User: How can a small helical protein cover exposed hydrophobic strands while satisfying the charges and loops around them? That is the problem at this site on a radical SAM core domain-containing protein from Zestosphaera tikiterensis.

Target: MPPTHIKHHHQNKLEETATYKLFIPALKGRLSVVSLTSGGIVKIDWKAWTPQVYEALTGVNGVKAVERVKENVKLVNELSTSRPEPPLLVVSTLLVPGYVTIEEVEHIAEFLANVNPNIPYVLLAFYPKHLMSDLPTTSREHAFKAYEVARNAGLKEVFIGNVWLLSNSYTVKT

Starting minibinder: MFKLLLKDVDEAESAEELTEALILLKILAKRYAEAGHKGAKEMRSKLENIEEELEERGFSEEVKEEMKRIIEKAIKEAQ

The predicted pose of the binder on its target:
């Protein structure tokens, strides 16, 4: 199987050099207190709700990864609401065709909305490049239905990040 | 935080990188306006400049239209 996810940015920047923007992998341990107390943007890449799907996409222990992502979202959100200049929490999900279904997005969005309906949630269109080249680009129907279920779950700020990449290569069964 | 995102806009090499920076700017603009942050007016002005300069970036019309939509929403939210 090819690798199951696309890295968005370099991870693991030192706290001092990434004071406004952090990418937190699901399996990273505790968040740095310095980064969270200094403010900035903390982007959490939530790959999937179902542990088996998470593991299929990443090759890591899916049960541990999903549990850690939930813990990190709660922690960063708590810090983002309790400080005068809090970090900005943003959560994103890559819409990998055949893996990240509408139901996966719905469950993630419901969790986020229970934590804080004002958490920005970015849905990213998958584009096959060197990895997973046998999968299509995310369809418009897939992305827009995912957007709708995320909104219906109670999230107030939902975005589709790369709309121009969307295709009509498949439809999504509801 | 605003000035670092402007640097990301200036340094973005792909449509994906620029769009990510624009989405973050939109989110921040809403936060500044809700907090009554004095920087909201400066942010609105910079967003207008970014929108104008977008025509020079060589992206497809579909991509530029999406970026403009994000920028225009950010400008409205920065009021």
């Amino acid at each position: 199987m090819p690798p199951t996810h696309i890295k968005h940015h370099h991870q693991n920047k030192l706290e001092e050099t990434a004071t406004y923007k952090l990418f937190i992998p699901a399996l990273k341990g505790r968040l740095s207190v310095v980064s969270l107390t200094s403010g900035g943007i903390v982007k959490i890449d939530w790959k999937a709700w179902t542990p088996q799907v998470y593991e299929a996409l990443t090759g890591v222990n899916g049960v541990k990864a999903v549990e850690r992502v939930k813990e990190n979202v709660k922690l960063v959100n708590e810090l983002s609401t309790s400080r005068p200049e809090p970090p900005l929490l943003v959560v994103s999900t890559l819409l990998v065709p055949g893996y990240v279904t509408i139901e996966e997005v719905e469950h993630i969005a419901e969790f986020l909305a229970n934590v804080n309906p004002n958490i920005p949630y970015v849905l990213l269109a998958f584009y096959p490049k060197h990895l997973m080249s046998d999968l299509p680009t995310t369809s418009r129907e897939h992305a827009f239905k995912a957007y709708e279920v995320a909104r219906n779950a109670g999230l107030k700020e939902v975005f589709i990040g790369n709309v121009w990449l969307l295709s009509n290569s498949y439809t999504v069964k509801t | 935080m605003f000035k670092l995102l402007l640097k990301d806009v200036d340094e973005a090499e792909s449509a994906e990188e620029l769009t990510e920076a624009l989405i973050l700017l939109k989110i921040l603009a809403k936060r500044y306006a809700e907090a009554g942050h004095k920087g909201a007016k400066e942010m609105r002005s910079k967003l207008e400049n970014i929108e104008e300069e977008l025509e020079e970036r060589g992206f497809s019309e579909e991509v530029k239209e999406e970026m403009k939509r994000i920028i225009e929403k950010a400008i409205k939210e920065a009021q």

Expert: It needs both nonpolar fit and well-placed polar groups. All structures and binding effects here are computed, not measured, and may be mistaken.

User: The first design makes replacements T19M and E20D. Binder T19 rests on target W164, and E20 pairs with target K43. Is the target predicted to be bound less tightly?

Expert: No, more tightly, so this becomes the running best. M19 still meets W164, D20 has no steady partner, and the binder shifts to reach target T37 and S38. Those contacts may offset the lost salt bridge.

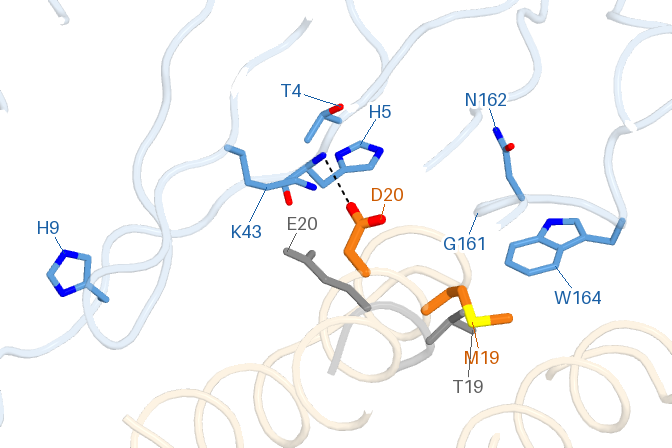
T19M and E20D near target K43 and W164, with old side chains gray, new ones orange and target residues blue. Dashes in these pictures mark polar contacts in a single prediction; the description keeps to bonds found in a majority of the models.

User: Binder L5 touches target I41, while I27 lies against target L88, P120 and F159. Is an L5H, I27M variant expected to retain less affinity than the running best?

Expert: Yes, far less, with no reliable placement on the target. Polar histidine and flexible methionine may fit this hydrophobic surface less well than branched side chains.

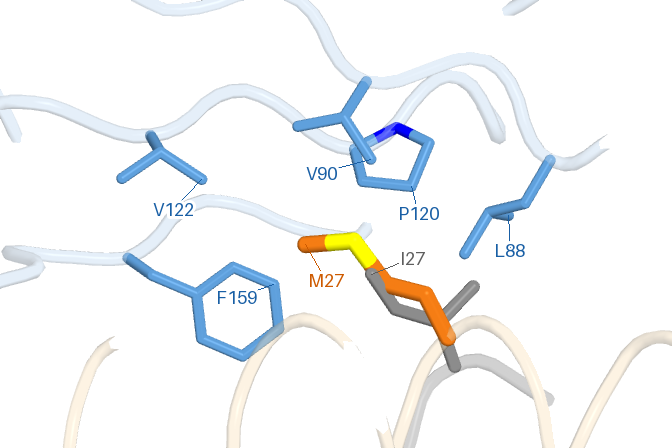
I27M among target L88, P120 and F159.

User: Binder A15 and E62 both touch target W164. Is the A15S, E62L variant a poorer predicted binder?

Expert: Yes, much poorer, and its docking is uncertain. Either replacement might disturb the fit around the tryptophan.

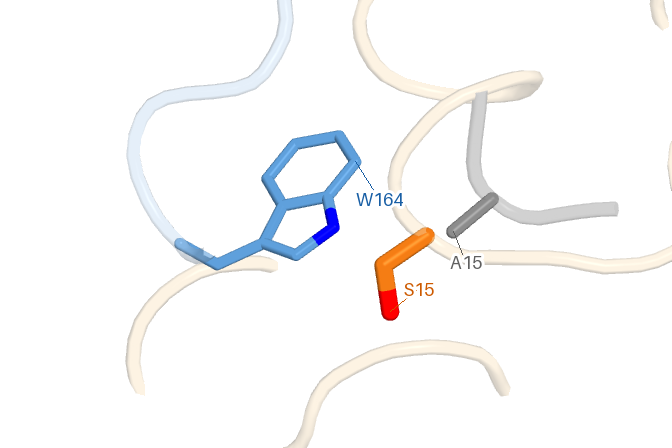
A15S, laid onto the earlier pose, beside target W164.

User: Suppose M19D and K73E are present. Binder M19 touches target W164, and K73 has no steady contact. Does predicted binding weaken?

Expert: No, it improves greatly, giving a new running best. D19 keeps W164 and hydrogen-bonds to the backbone of target N162, while binder E66 and M67 gain contact with W164. Aspartate may anchor that loop, though the distant E73 could also contribute.

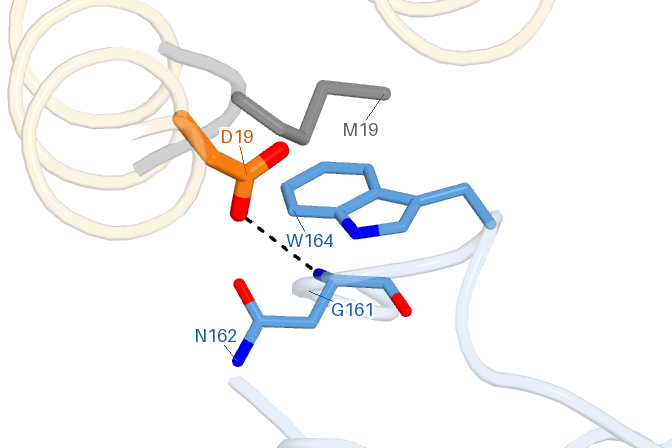
M19D beside target G161, N162 and W164.

User: Binder L4 now has no steady partner, and E16 lies against target W164. Will the modelled grip loosen after L4F and E16R?

Expert: Yes, sharply. Neither new residue engages the target, and the binder moves, losing contacts with target I41, F159 and W164. Arginine may suit the tryptophan's surroundings poorly, or phenylalanine may disturb the binder's fold.

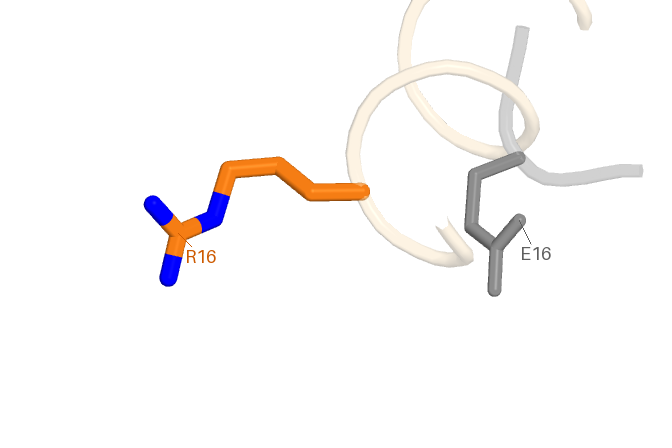
E16R, with the old binder laid onto the new pose.

User: Binder H37 grazes target E85, and E66 contacts target V163 and W164. Does H37Y with E66L retain less predicted affinity?

Expert: Yes, much less. Y37 finds no partner, and although L66 keeps both contacts, the pose changes and binder E62 leaves W164. A greasier side chain beside hydrophobic residues seems to be no guarantee.

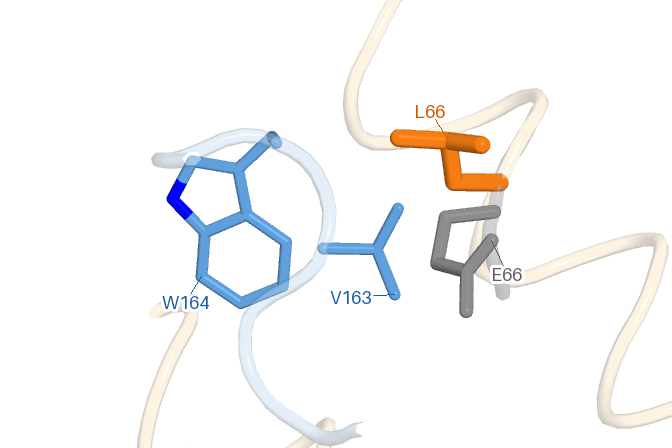
E66L against target V163 and W164.

User: Binder E11 has no steady contact, and V63 touches target W164. Is the E11Q, V63A variant expected to be a poorer binder?

Expert: No, a roughly equivalent one, so the running best stays. A63 still reaches W164, although binder E62 loses it. Valine's extra bulk appears dispensable.

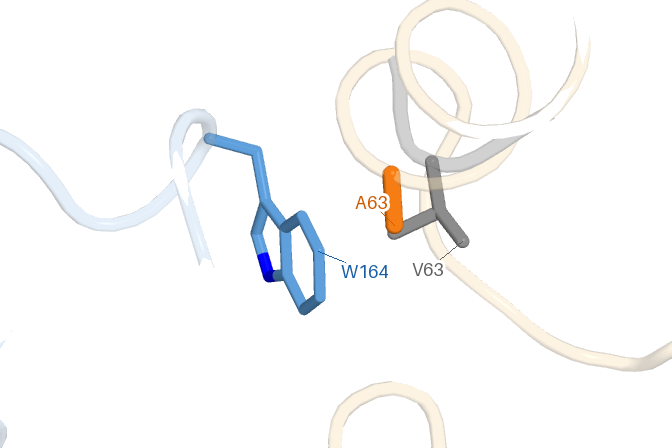
V63A next to target W164.

User: Suppose E11R changes that free glutamate, and K26Y changes a lysine lying on target F159. Is the binder predicted to become poorer?

Expert: Yes, far poorer. R11 has no partner, Y26 only brushes F159, and the shifted binder loses contacts with target I41 and W164. Lysine's flexible carbon chain may follow F159 better than a rigid ring does.

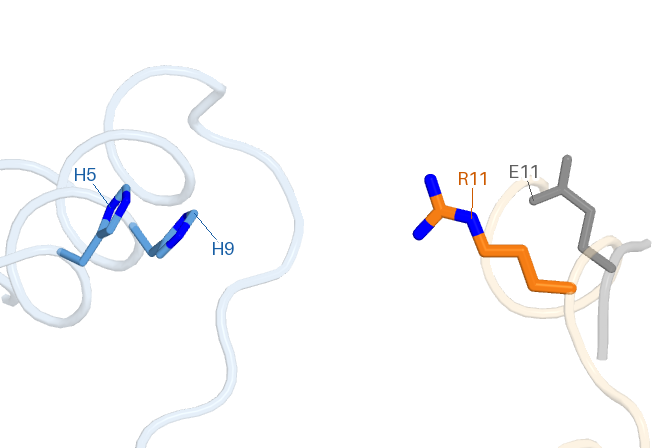
E11R near target H5 and H9.

User: Will predicted binding be looser after E11L, at the same free position, and A15V, against target W164?

Expert: Yes, much looser. L11 stays unengaged and V15 still touches W164, but the binder moves, pulling I23 off target V122 and E66 off W164. Valine may crowd a spot that fits alanine.

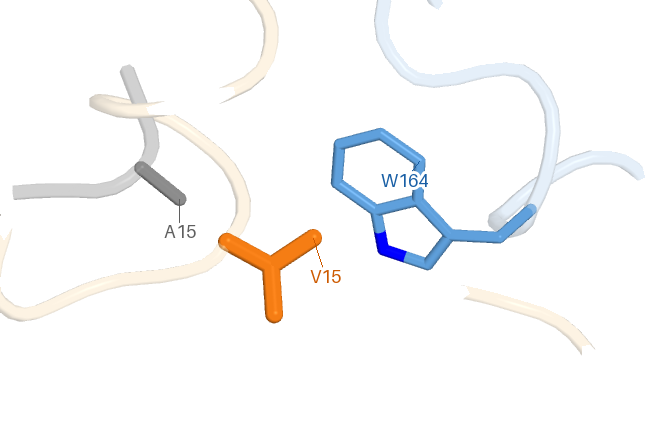
A15V against target W164.

User: Neither binder D8 nor E11 holds the target steadily. Does D8L with E11K retain less computed affinity?

Expert: No, about the same, and it is not carried forward. Both still lack partners, while a shift brings binder M1 to target L88. These positions seem fairly tolerant.

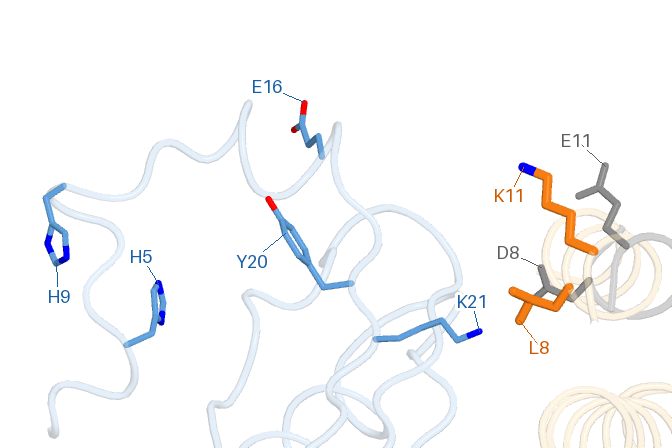
D8L and E11K near target H5, H9, Y20 and K21.

User: Binder R31 forms a salt bridge with target E157 and a hydrogen bond to target N118's backbone. Is R31V, with D8M at the free aspartate, a poorer predicted binder?

Expert: Yes, by a wide margin. M8 has no partner, V31 merely skims target L88, and the binder shifts. Valine can make neither polar bond, which probably matters, although D8M is not tested alone.

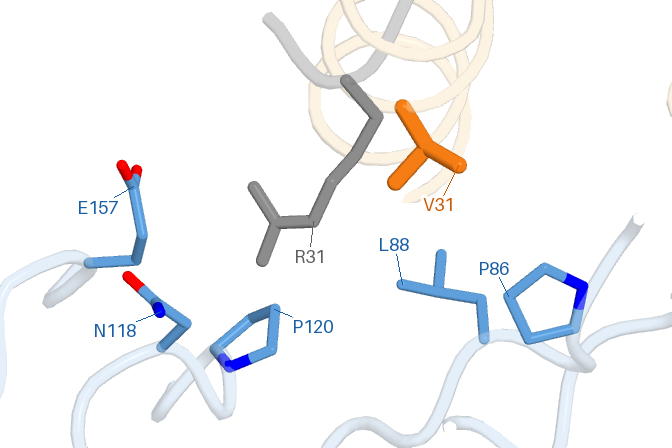
R31V near target L88, N118 and E157.

User: Suppose N49D and E66A are present. Binder N49 has no steady contact, while E66 touches target V163 and W164. Does modelled binding suffer?

Expert: No, it improves, and this becomes the running best. D49 makes no contact and A66 only grazes those residues. Since the leucine design fares badly, a small side chain may suit position 66, but N49D could be responsible instead.

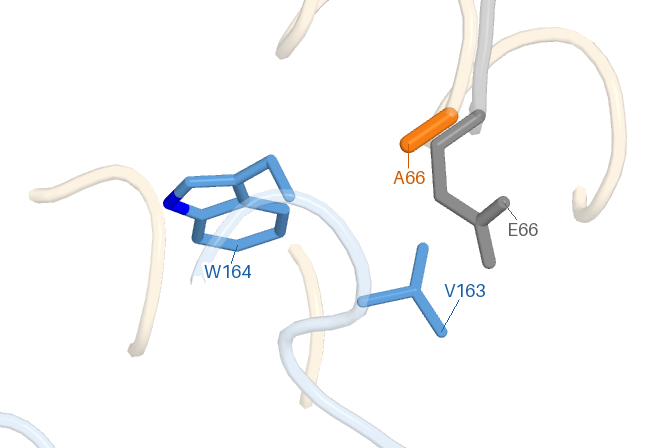
E66A beside target V163 and W164.

User: Binder A15 meets target W164, and Y32 has no steady partner. Is the target predicted to be held less tightly after A15W and Y32R?

Expert: Yes, far less tightly. W15 touches W164 and R32 pairs with target E85, but the binder moves, losing contacts with target I41 and V90. Serine, valine and tryptophan at 15 all accompany losses, suggesting room only for alanine, though each comes with a second replacement.

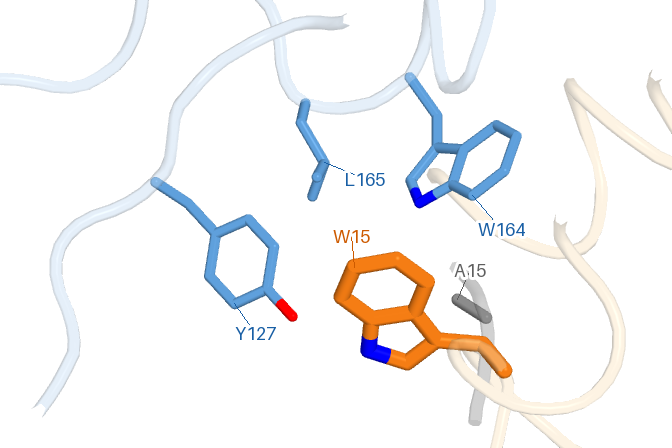
A15W near target Y127, W164 and L165.

User: Binder V9 and L18 make no steady target contact. Is V9A with L18A expected to retain less affinity?

Expert: Yes, far less, and no dependable pose emerges. Interface contacts do not explain this; these side chains may support the binder's own core.

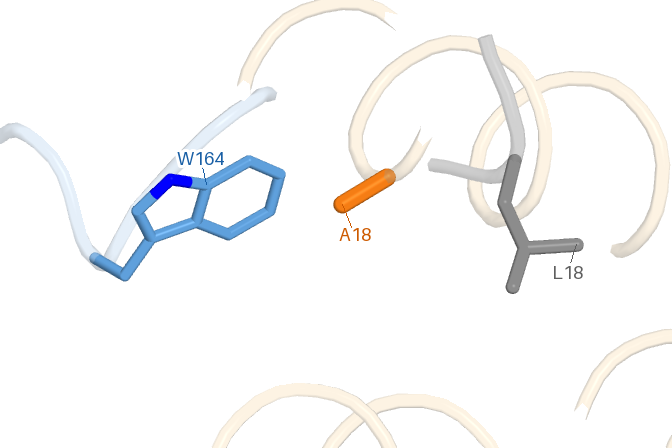
L18A, laid onto the earlier pose, near target W164.

User: Binder D8 now brushes target Y20, and I23 sits on target V122 and F159. Is D8I with I23F a poorer predicted binder?

Expert: Yes, much poorer. I8 has no partner, and F23 trades V122 for target I160 and G161 while keeping F159. Binder D19, I27 and K30 each lose a contact, so the ring may be too bulky.

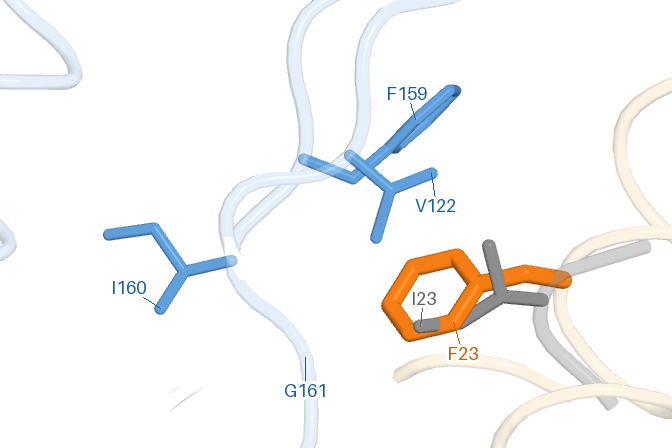
I23F among target V122, F159, I160 and G161.

User: Binder M1 touches target G39, and L24 touches target I41 and V90. With M1L and L24V, does predicted binding weaken?

Expert: Yes, greatly. L1 meets target G40 and I41, but V24 misses V90, as does binder I27. Valine may be too short for this patch.

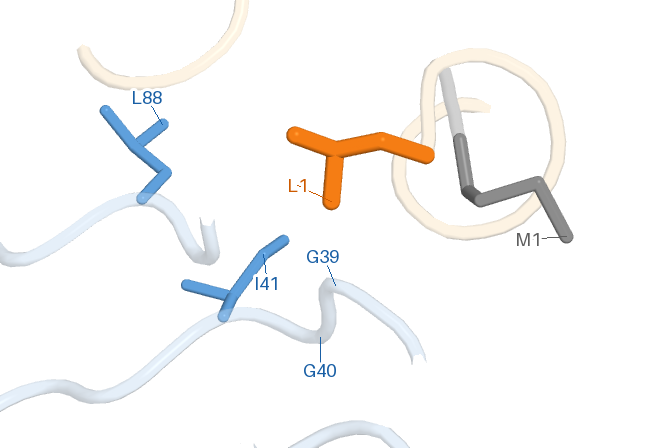
M1L near target G39, G40 and I41.

User: Which design is best overall, and what does this target want?

Expert: The best carries T19D, E20D, N49D, E66A and K73E. It is predicted to bind far better than the start, with a confidently modelled interface.

Final sequence: MFKLLLKDVDEAESAEELDDALILLKILAKRYAEAGHKGAKEMRSKLEDIEEELEERGFSEEVKEAMKRIIEEAIKEAQ

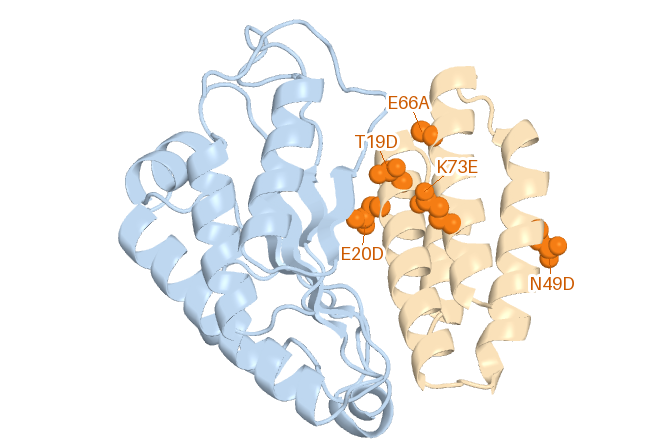
The final complex, with target pale blue, binder pale orange and changed side chains as orange spheres.

Since replacements come in pairs, single-position preferences are inferences. The predictions favor branched aliphatic residues at binder L5, I23, L24 and I27, covering target I41, L88, V90, P120, V122 and F159, with K26 also lying along F159. Around target W164, they favor small A15, nearby E16, E62, V63 and M67, and alanine at 66.

At the edges, they favor D19 bonding to target N162's backbone, D20 pairing with target K43, and K30 and R31 pairing with target E157. They disfavor bulk at 15, aromatic rings at 23 and 26, shortening L24, removing R31's polar bonds, and trimming the binder's V9 and L18.